User: The target is cytidine deaminase: MTTTKKMIAAAREAASLAYVPYSHFPVGAAFHTTDGRIITGCNIENASFGLSNCAERTAIFKAISEGLKDFDALYVFGETEEPISPCGACRQVIAEFCPADMPVFLISKNDNVKETSVEELLPYSFKNLD

The starting minibinder is: GRVRRLKRMLRQAIARAERIRARLPDEEVAQAIFDLMAGNLKMFLRAVENTPDSMISPRAIRNLEAYIQKLRGRMDYYANQ

Folding the sequences together gives this model.
């Protein structure tokens, strides 16, 4: 299985572990590190939606807390007909910890894949405000 | 009571996920998925343990019970590969 196929499978399977009793909208994320590791996350909801954690943030905060910081790709799977983009808060977190040119692959349930990048998702980031 | 049973369900699911994980030396995706599964279950166990039983709503208990059963189903799938 190619690295891309592995990462898509990881993001899809991570979505199956989502805790989404309110929205019923599972999302999964998989980061690939430069040393070849796979770190996954899924969205975890609570009744206070401001405290809900998206799949991308779940994965990256777990990776950072374990000392992993060098990412080279992100794969996001949503149970949708067309690929979905990360929310604005997730885009900001991704931009803080990931290279601007890092590819981001957005995957739908019908295997449509949209390739983009960190900088395309957030062309005006907080790190560019100074 | 029902919270005590929920804690037992969480502990049993964590232990099972970790046993299966330990036997997956050659499958990177499965290893990452089990790490996520165990991490999520541990997070919920800590939350339940740190909350007085009377403050855990029946709806939260039902949602967590359903979640645990979903994850056990995923464990069954990998155990039968």
């Amino acid at each position: 299985m190619t690295t891309t196929k592995k990462m898509i499978a990881a993001a899809r399977e991570a979505a199956s572990l989502a805790y989404v009793p309110y929205s019923h909208f599972p999302v999964g994320a998989a980061f690939h590190t430069t040393d070849g590791r796979i770190i996954t996350g899924c969205n975890i909801e609570n009744a206070s939606f401001g405290l809900s954690n998206c799949a991308e943030r779940t994965a990256i905060f777990k990776a950072i807390s374990e000392g992993l910081k060098d990412f080279d790709a992100l794969y996001v799977f949503g149970e949708t007909e067309e690929p979905i983009s990360p929310c604005g808060a997730c885009r900001q977190v991704i931009a803080e910890f990931c290279p601007a040119d890092m590819p981001v692959f957005l995957i739908s349930k019908n295997d449509n894949v949209k390739e983009t990048s960190v900088e395309e998702l957030l062309p005006y980031s907080f790190k560019n405000l100074d | 009571g029902r919270v005590r049973r929920l804690k037992r369900m969480l502990r049993q699911a964590i232990a099972r996920a970790e046993r299966i994980r330990a036997r997956l030396p050659d499958e990177e995706v499965a290893q990452a998925i089990f790490d996520l599964m165990a991490g999520n279950l541990k997070m919920f166990l800590r939350a339940v343990e740190n909350t007085p039983d009377s403050m855990i709503s029946p709806r939260a208990i039902r949602n967590l019970e359903a979640y645990i059963q979903k994850l056990r189903g995923r464990m069954d799938y990998y155990a039968n590969q």

Advisor: All structures and binding outcomes here are computed predictions, not measurements.

User: How does the binder fare with p.Val29Ala/p.Leu64Phe/p.Tyr67Lys?

Advisor: Val29 touches target Lys6 and Ala10, Leu64 meets target Tyr19, and Tyr67 lies against target Tyr19 and Leu17, hydrogen-bonding to the latter's backbone. The calculation strongly disfavors this candidate. No reliable pose emerges, perhaps because several contacts are disturbed at once.

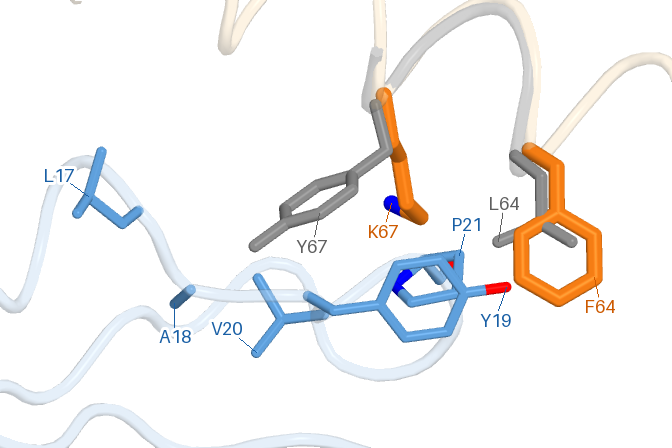
Edits p.Tyr67Lys/p.Leu64Phe are overlaid on the earlier pose, old side chains gray and new orange, with target Leu17 through Pro21 blue. Each close-up shows one of several predicted models, with close polar atoms joined by dashes; the text goes by what most predictions agree on, which may be fewer bonds.

User: What about p.Phe44Pro?

Advisor: Phe44 rests against target Tyr19. The edit is heavily disfavored, leaving the binder's placement uncertain. Proline removes the aromatic ring and probably distorts the second helix.

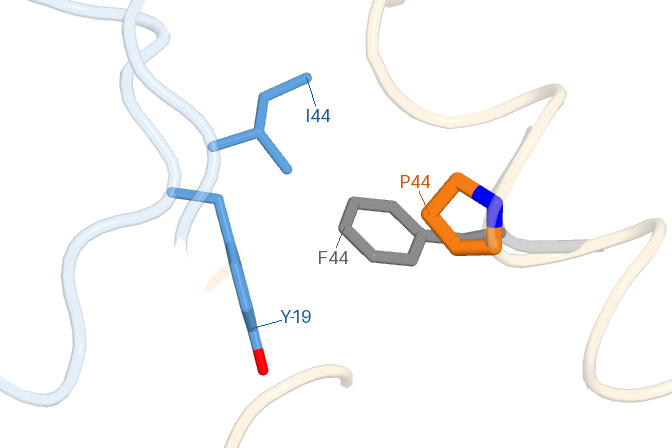
Edit p.Phe44Pro is overlaid on the earlier pose near target Tyr19 and Ile44.

User: And p.Glu28Tyr/p.Leu71Tyr?

Advisor: Loop residue Glu28 forms a salt bridge with target Lys6, while Leu71 in the third helix touches target Leu17. The pair is disfavored, with no dependable pose to explain why.

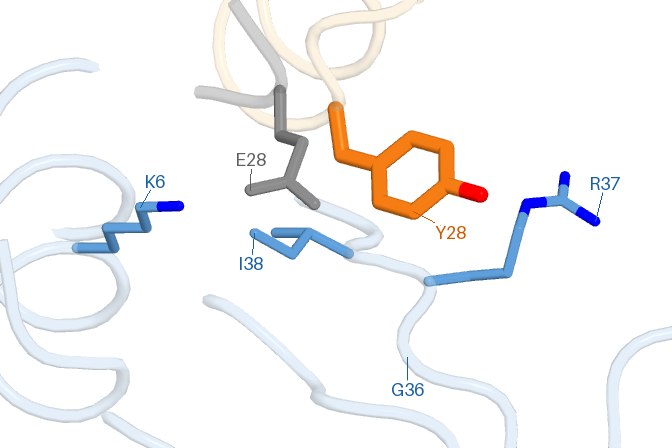
Edit p.Glu28Tyr appears with target Lys6, Arg37 and Ile38.

User: What does p.Gln31Ala do?

Advisor: Gln31, in the second helix, has no lasting target contact. The calculation favors the edit, making this candidate the incumbent. Ala31 makes no steady contact either, but binder Met43 and Phe44 now reach target Leu51, and binder Ala47 meets target Phe49. Binder Glu28 loses its salt bridge, and Tyr67 its packing against target Leu17. The benefit may be indirect, through alanine's preference for helices.

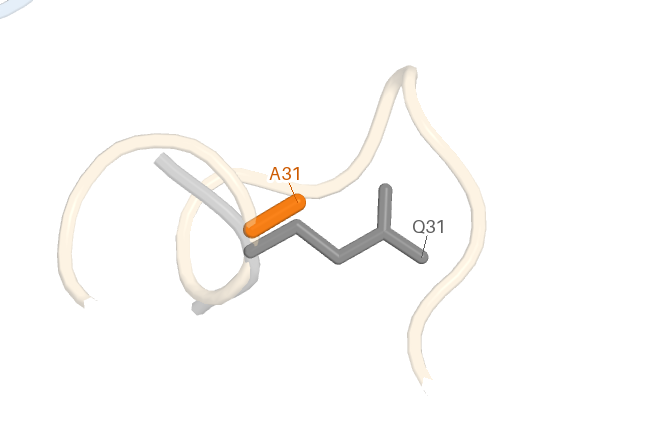
Edit p.Gln31Ala is shown with no target residue close enough to draw.

User: How about p.Tyr67Lys/p.Tyr78Ile?

Advisor: Tyr67 hydrogen-bonds to the target's Leu17 backbone and touches its Tyr19; Tyr78 hydrogen-bonds to target Glu13. This candidate is strongly disfavored and cannot be placed reliably. Losing both tyrosines' bonds is a plausible cause.

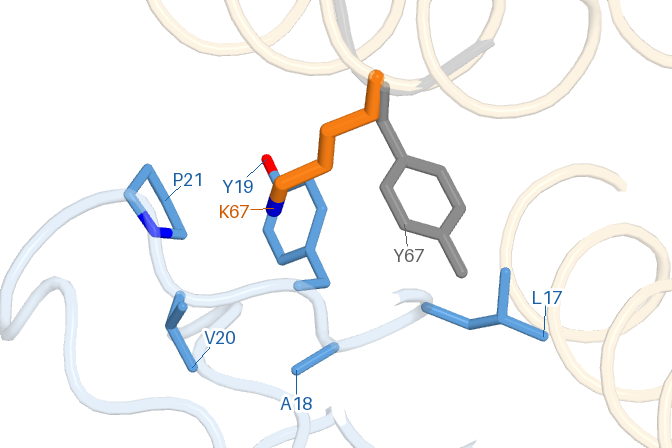
Edit p.Tyr67Lys is overlaid on the earlier pose beside target Leu17 through Pro21.

User: And p.Arg4Ala/p.Asp26Lys/p.Ala60Glu?

Advisor: Arg4 has no stable target contact, Asp26 grazes target Arg37, and Ala60 grazes target Ser48 and Phe49. The combination is favored and becomes the incumbent. Ala4 and Lys26 add no contacts, whereas Glu60 hydrogen-bonds to the target's Tyr19 and its Ala47 and Ser48 backbone, and lies against its Asn46, Ser48 and Phe49. This polar network may outweigh contacts lost by binder Leu71, Arg74 and Tyr78, though no edit is isolated.

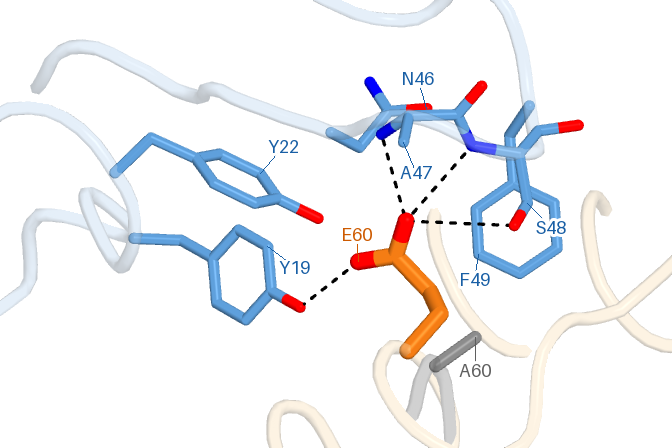
Edit p.Ala60Glu is shown among target Tyr19, Tyr22 and Asn46 through Phe49.

User: What happens with p.Ala31Tyr/p.Met43Ile?

Advisor: Ala31 lacks a steady partner, and Met43 touches target Ile44 and Leu51. Favored by the calculation, this candidate takes over as incumbent. Tyr31 brushes target Arg37, and Ile43 keeps only the Leu51 contact. Binder Lys26 now engages target Arg37, and binder Asp35 forms a salt bridge with target Lys62. These gains may explain the result, but neither edit can be credited alone.

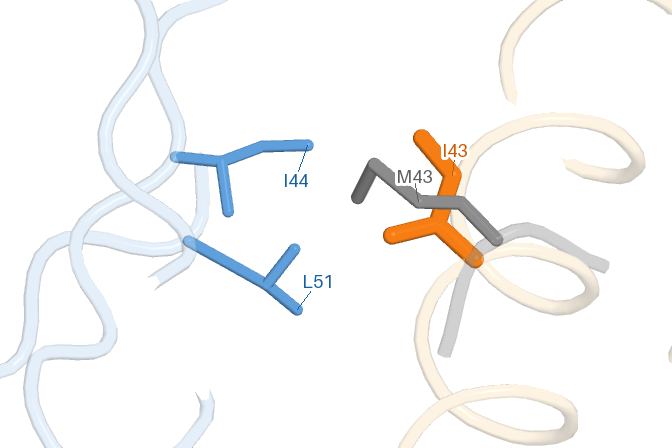
Edit p.Met43Ile appears beside target Ile44 and Leu51.

User: What about p.Glu27Lys/p.Phe44Pro?

Advisor: Glu27 skims target Lys6, Gly36 and Ile38; Phe44 now nestles among target Tyr19, Ile44, Asn46 and Leu51. The calculation disfavors the pair. Lys27 touches target Gly36 and bonds to the target's Asp35 backbone, but Pro44 holds none of the ring's contacts, probably the greater cost.

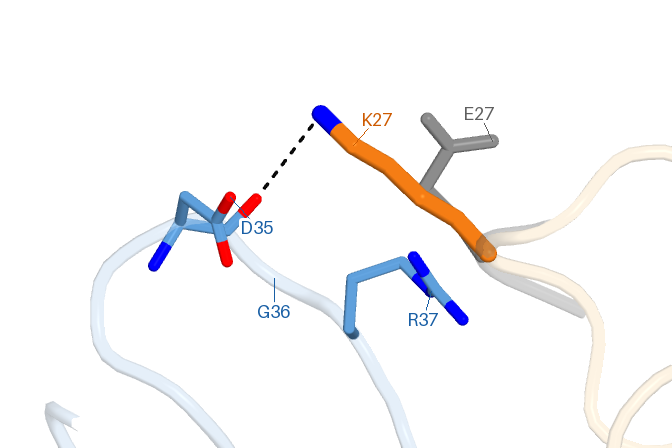
Edit p.Glu27Lys is drawn with target Asp35, Gly36 and Arg37.

User: And p.Ile33Arg/p.Arg74Tyr?

Advisor: Ile33 sits against target Glu13 and Ala14, and Arg74 hydrogen-bonds to target Ser16. This candidate is disfavored. Arg33 forms a salt bridge with target Glu13 and Tyr74 touches target Ser16 and Leu17, but binder Ala32 loses its backbone bond to target Thr40. Compact nonpolar packing may suit position 33 better than a charge pair.

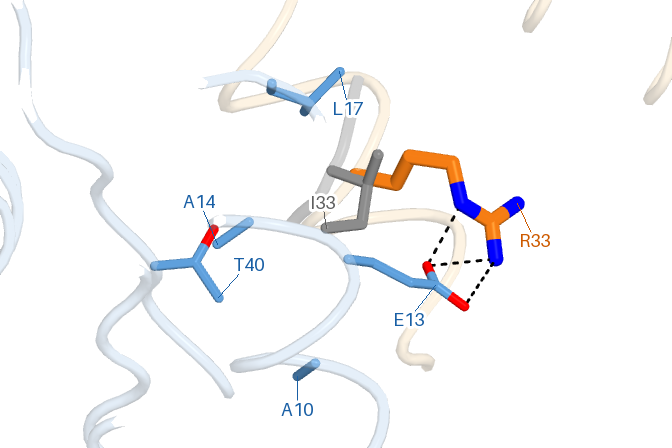
Edit p.Ile33Arg is shown near target Glu13, Ala14 and Thr40.

User: How does p.Ala32Glu fare?

Advisor: Ala32 touches target Ile38 alongside that backbone bond to Thr40. The edit comes out disfavored. Glu32 adds hydrogen bonds to target Thr40 and a salt bridge with target Lys62, while binder Lys26 lets go of target Arg37. The contacts give no clear explanation; confining a larger, charged group may cost more than it returns.

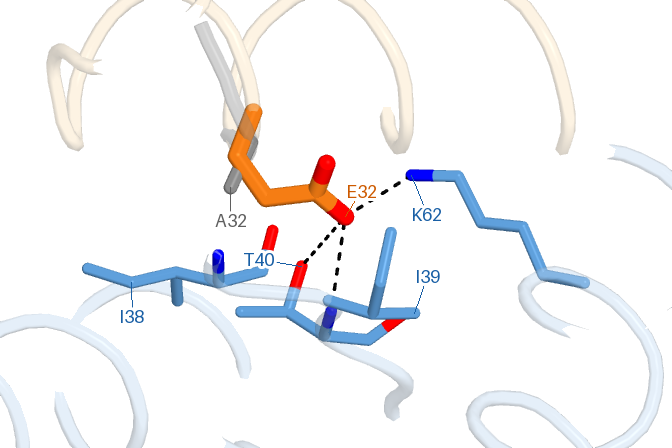
Edit p.Ala32Glu appears with target Ile38, Ile39, Thr40 and Lys62.

User: What of p.Asp35Gln/p.Ala47Asp/p.Tyr67Phe?

Advisor: Asp35 pairs with target Lys62 near Glu66, Ala47 touches target Phe49, and Tyr67 bonds to the target's Leu17 backbone. The calculation heavily disfavors this set. Gln35 trades the salt bridge for a hydrogen bond to target Glu66, and Asp47 still meets Phe49. Phe67 covers target Leu17 through Tyr19 but lacks the bonding hydroxyl. The lost salt bridge and backbone bond may both matter.

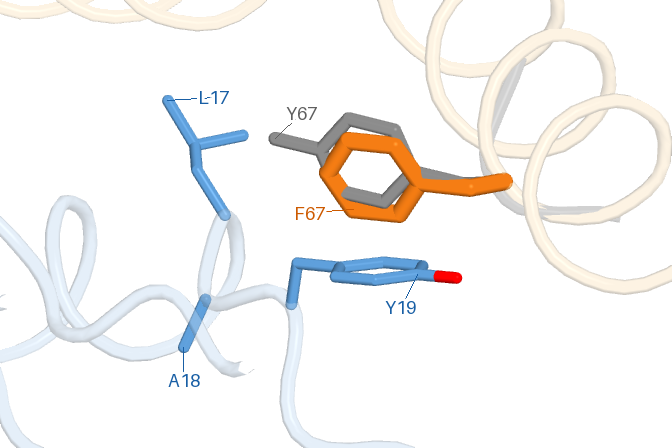
Edit p.Tyr67Phe is drawn beside target Leu17, Ala18 and Tyr19.

User: And p.Ala32Ser/p.Phe44Pro/p.Leu64Val?

Advisor: Ala32 meets target Ile38 and Thr40, Phe44 the target patch around Tyr19 and Leu51, and Leu64 target Tyr19 and Phe49. Together the edits are strongly disfavored. Ser32 adds hydrogen bonds, but Pro44 disengages and Val64 scarcely reaches Tyr19. Lost hydrophobic packing is the likely reason.

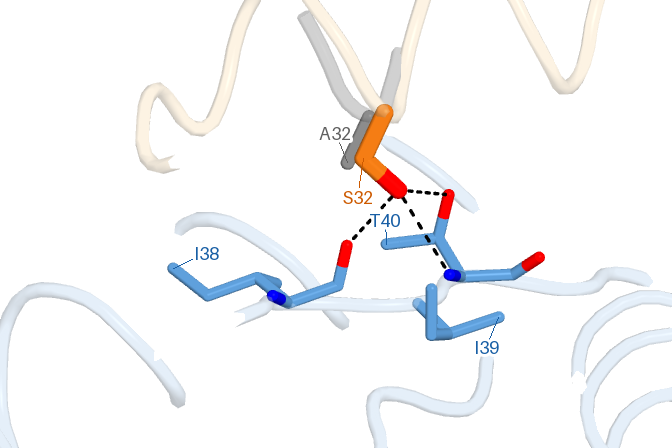
Edit p.Ala32Ser is shown with target Ile38, Ile39 and Thr40.

User: How about p.Ile33Trp/p.Tyr67Ile?

Advisor: Ile33 contacts target Glu13 and Ala14; Tyr67 contacts target Leu17 and Tyr19. This candidate is disfavored by a wide margin and has no trustworthy pose. Tryptophan may crowd the target helix, and isoleucine cannot supply tyrosine's hydrogen bond.

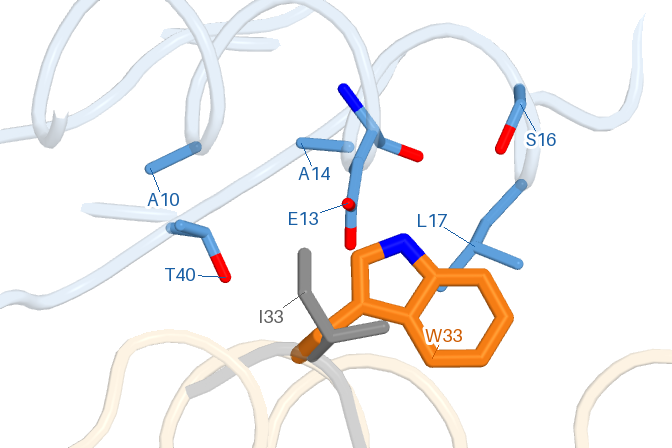
Edit p.Ile33Trp is overlaid on the earlier pose near target Glu13, Ala14 and Leu17.

User: What does p.Arg2Ala/p.Met9Gln/p.Arg59Glu do?

Advisor: Arg2 and Met9, in the first helix, have no steady target contacts, while Arg59 touches target Tyr22. The calculation is essentially indifferent, so the incumbent stays. None of the new residues holds the target, suggesting Arg59's contact is dispensable.

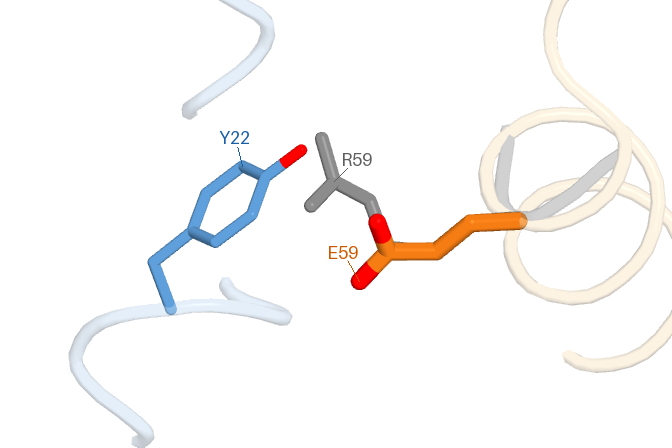
Edit p.Arg59Glu appears beside target Tyr22.

User: And p.Val29Glu/p.Asp35Lys/p.Leu36Gln?

Advisor: Val29 touches target Lys6 and Ala10, Asp35 pairs with target Lys62, and Leu36 lies among target Ala14, Leu17, Thr40, Gly41 and Cys42. The trio is strongly disfavored, with no reliable placement. Two nonpolar contacts turn polar and a positive charge would face Lys62; any of these could contribute.

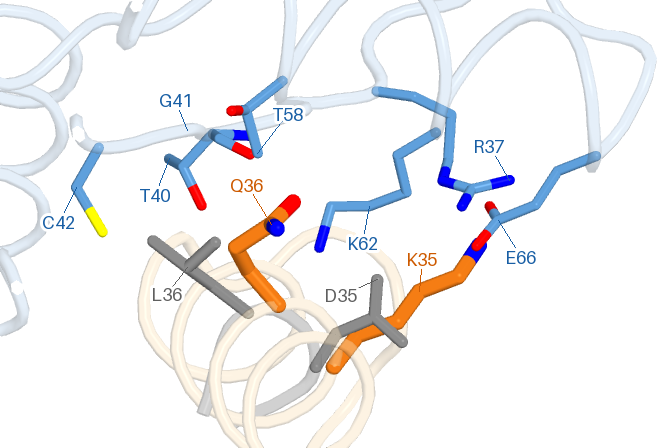
Edits p.Leu36Gln/p.Asp35Lys are overlaid on the earlier pose near target Thr40, Cys42, Lys62 and Glu66.

User: What about p.Tyr67Met?

Advisor: Tyr67 leans on target Tyr19 and bonds to the target's Leu17 backbone. The calculation disfavors methionine. It keeps the Tyr19 contact but loses the bond, and binder Lys70 loses its own to the target's Ala18 backbone. Packing alone seems insufficient here.

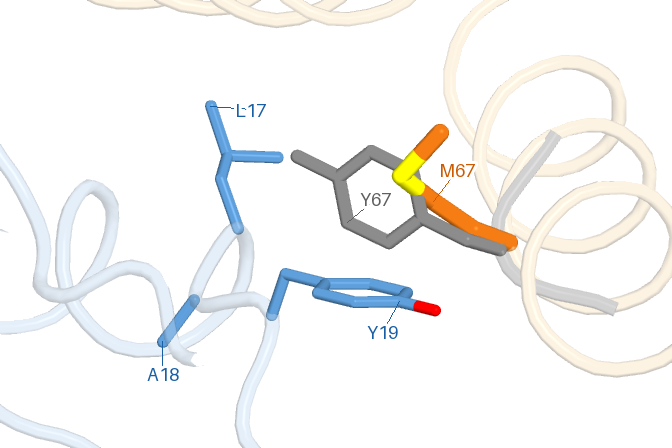
Edit p.Tyr67Met is shown with target Leu17, Ala18 and Tyr19.

User: How does p.Lys26Asn/p.Ile43Met/p.Phe44His fare?

Advisor: Lys26 engages target Arg37, Ile43 touches target Leu51, and Phe44 spans target Tyr19, Ile44, Asn46 and Leu51. This candidate is disfavored. Asn26 only brushes Arg37, Met43 shifts to target Ile44, and His44 retains just Tyr19. Poorer coverage of the hydrophobic patch may be responsible.

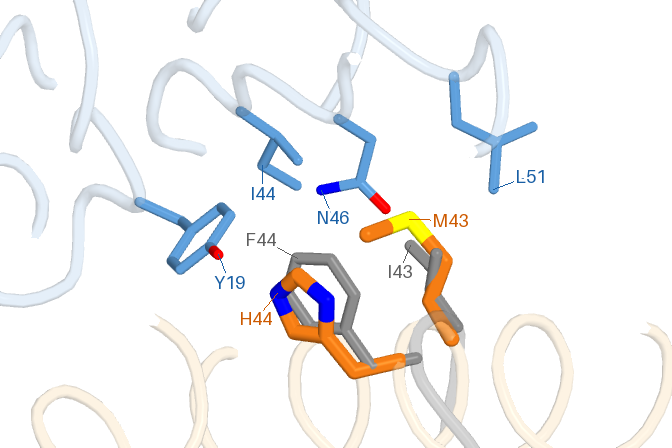
Edits p.Phe44His/p.Ile43Met appear with target Tyr19, Ile44, Asn46 and Leu51.

User: And p.Leu64Asn?

Advisor: Leu64 rests against target Tyr19 and Phe49. Asparagine is disfavored by the calculation. It makes only glancing contact with those rings and target Asn46, suggesting that this spot needs a nonpolar side chain with leucine's reach.

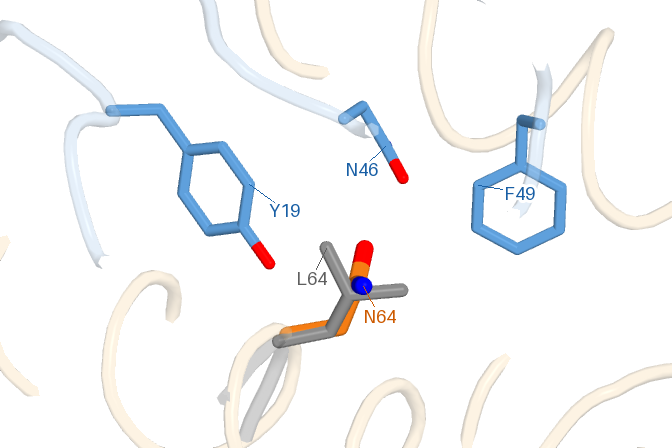
Edit p.Leu64Asn is drawn among target Tyr19, Asn46 and Phe49.

User: What happens with p.Ala32Ser/p.Ala47Glu?

Advisor: Ala32 meets target Ile38 and Thr40, and Ala47 touches target Phe49. The pair is neither clearly favored nor disfavored, leaving the incumbent in place. Ser32 adds a hydrogen bond to target Thr40 and Glu47 one to target Asn46, while binder Leu64 loses target Phe49. Gains and losses may cancel.

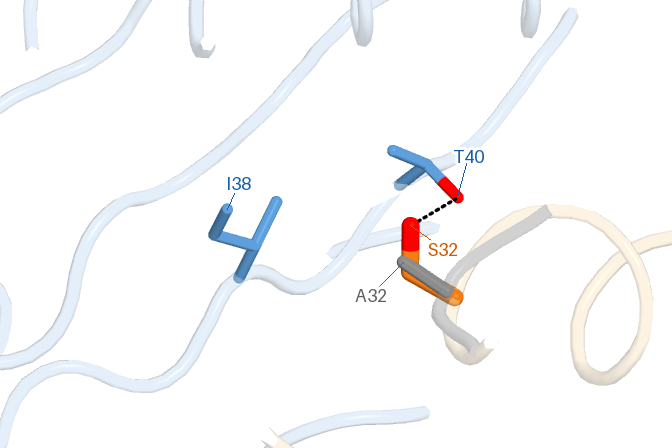
Edit p.Ala32Ser appears beside target Ile38 and Thr40.

User: Which design is best overall, and what does this target want?

Advisor: The incumbent, carrying p.Arg4Ala/p.Asp26Lys/p.Gln31Tyr/p.Met43Ile/p.Ala60Glu, is strongly favored over the start and has a confidently predicted interface. Its sequence is: GRVARLKRMLRQAIARAERIRARLPKEEVAYAIFDLMAGNLKIFLRAVENTPDSMISPREIRNLEAYIQKLRGRMDYYANQ

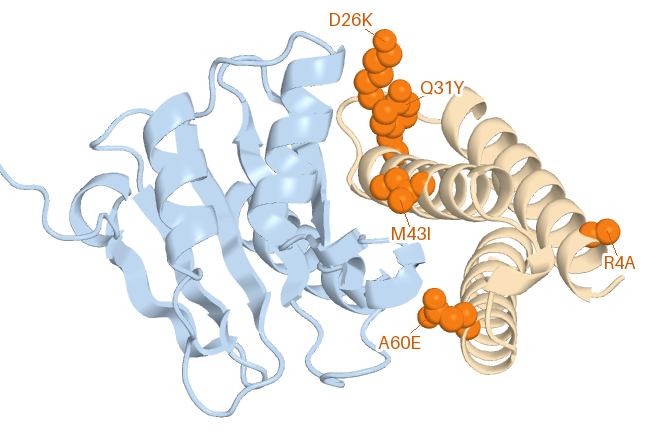
The final complex shows the target in pale blue and the binder in pale orange, with side chains that differ from the start as orange spheres.

The predictions favor a hydrophobic face on the binder's second and third helices. Its Val29, Ile33 and Leu36 line the target helix from Lys6 to Leu17, although their edits are all combined with others. Binder Ile43, Phe44 and Leu64 cover the target patch of Tyr19, Phe49 and Leu51, with single edits supporting phenylalanine at 44 and leucine at 64.

Around that face, they favor tyrosine at binder position 67, whose ring packs while its hydroxyl reaches the target backbone, and a small residue at 32. With less direct support, they also favor binder Glu60, which ends up bonded to target Tyr22 and Ser48, and binder Asp35 opposite target Lys62. They argue against proline at 44, glutamate at 32, replacing Tyr67, and making the hydrophobic contacts polar. Extra hydrogen bonds or salt bridges do not by themselves ensure better predicted binding.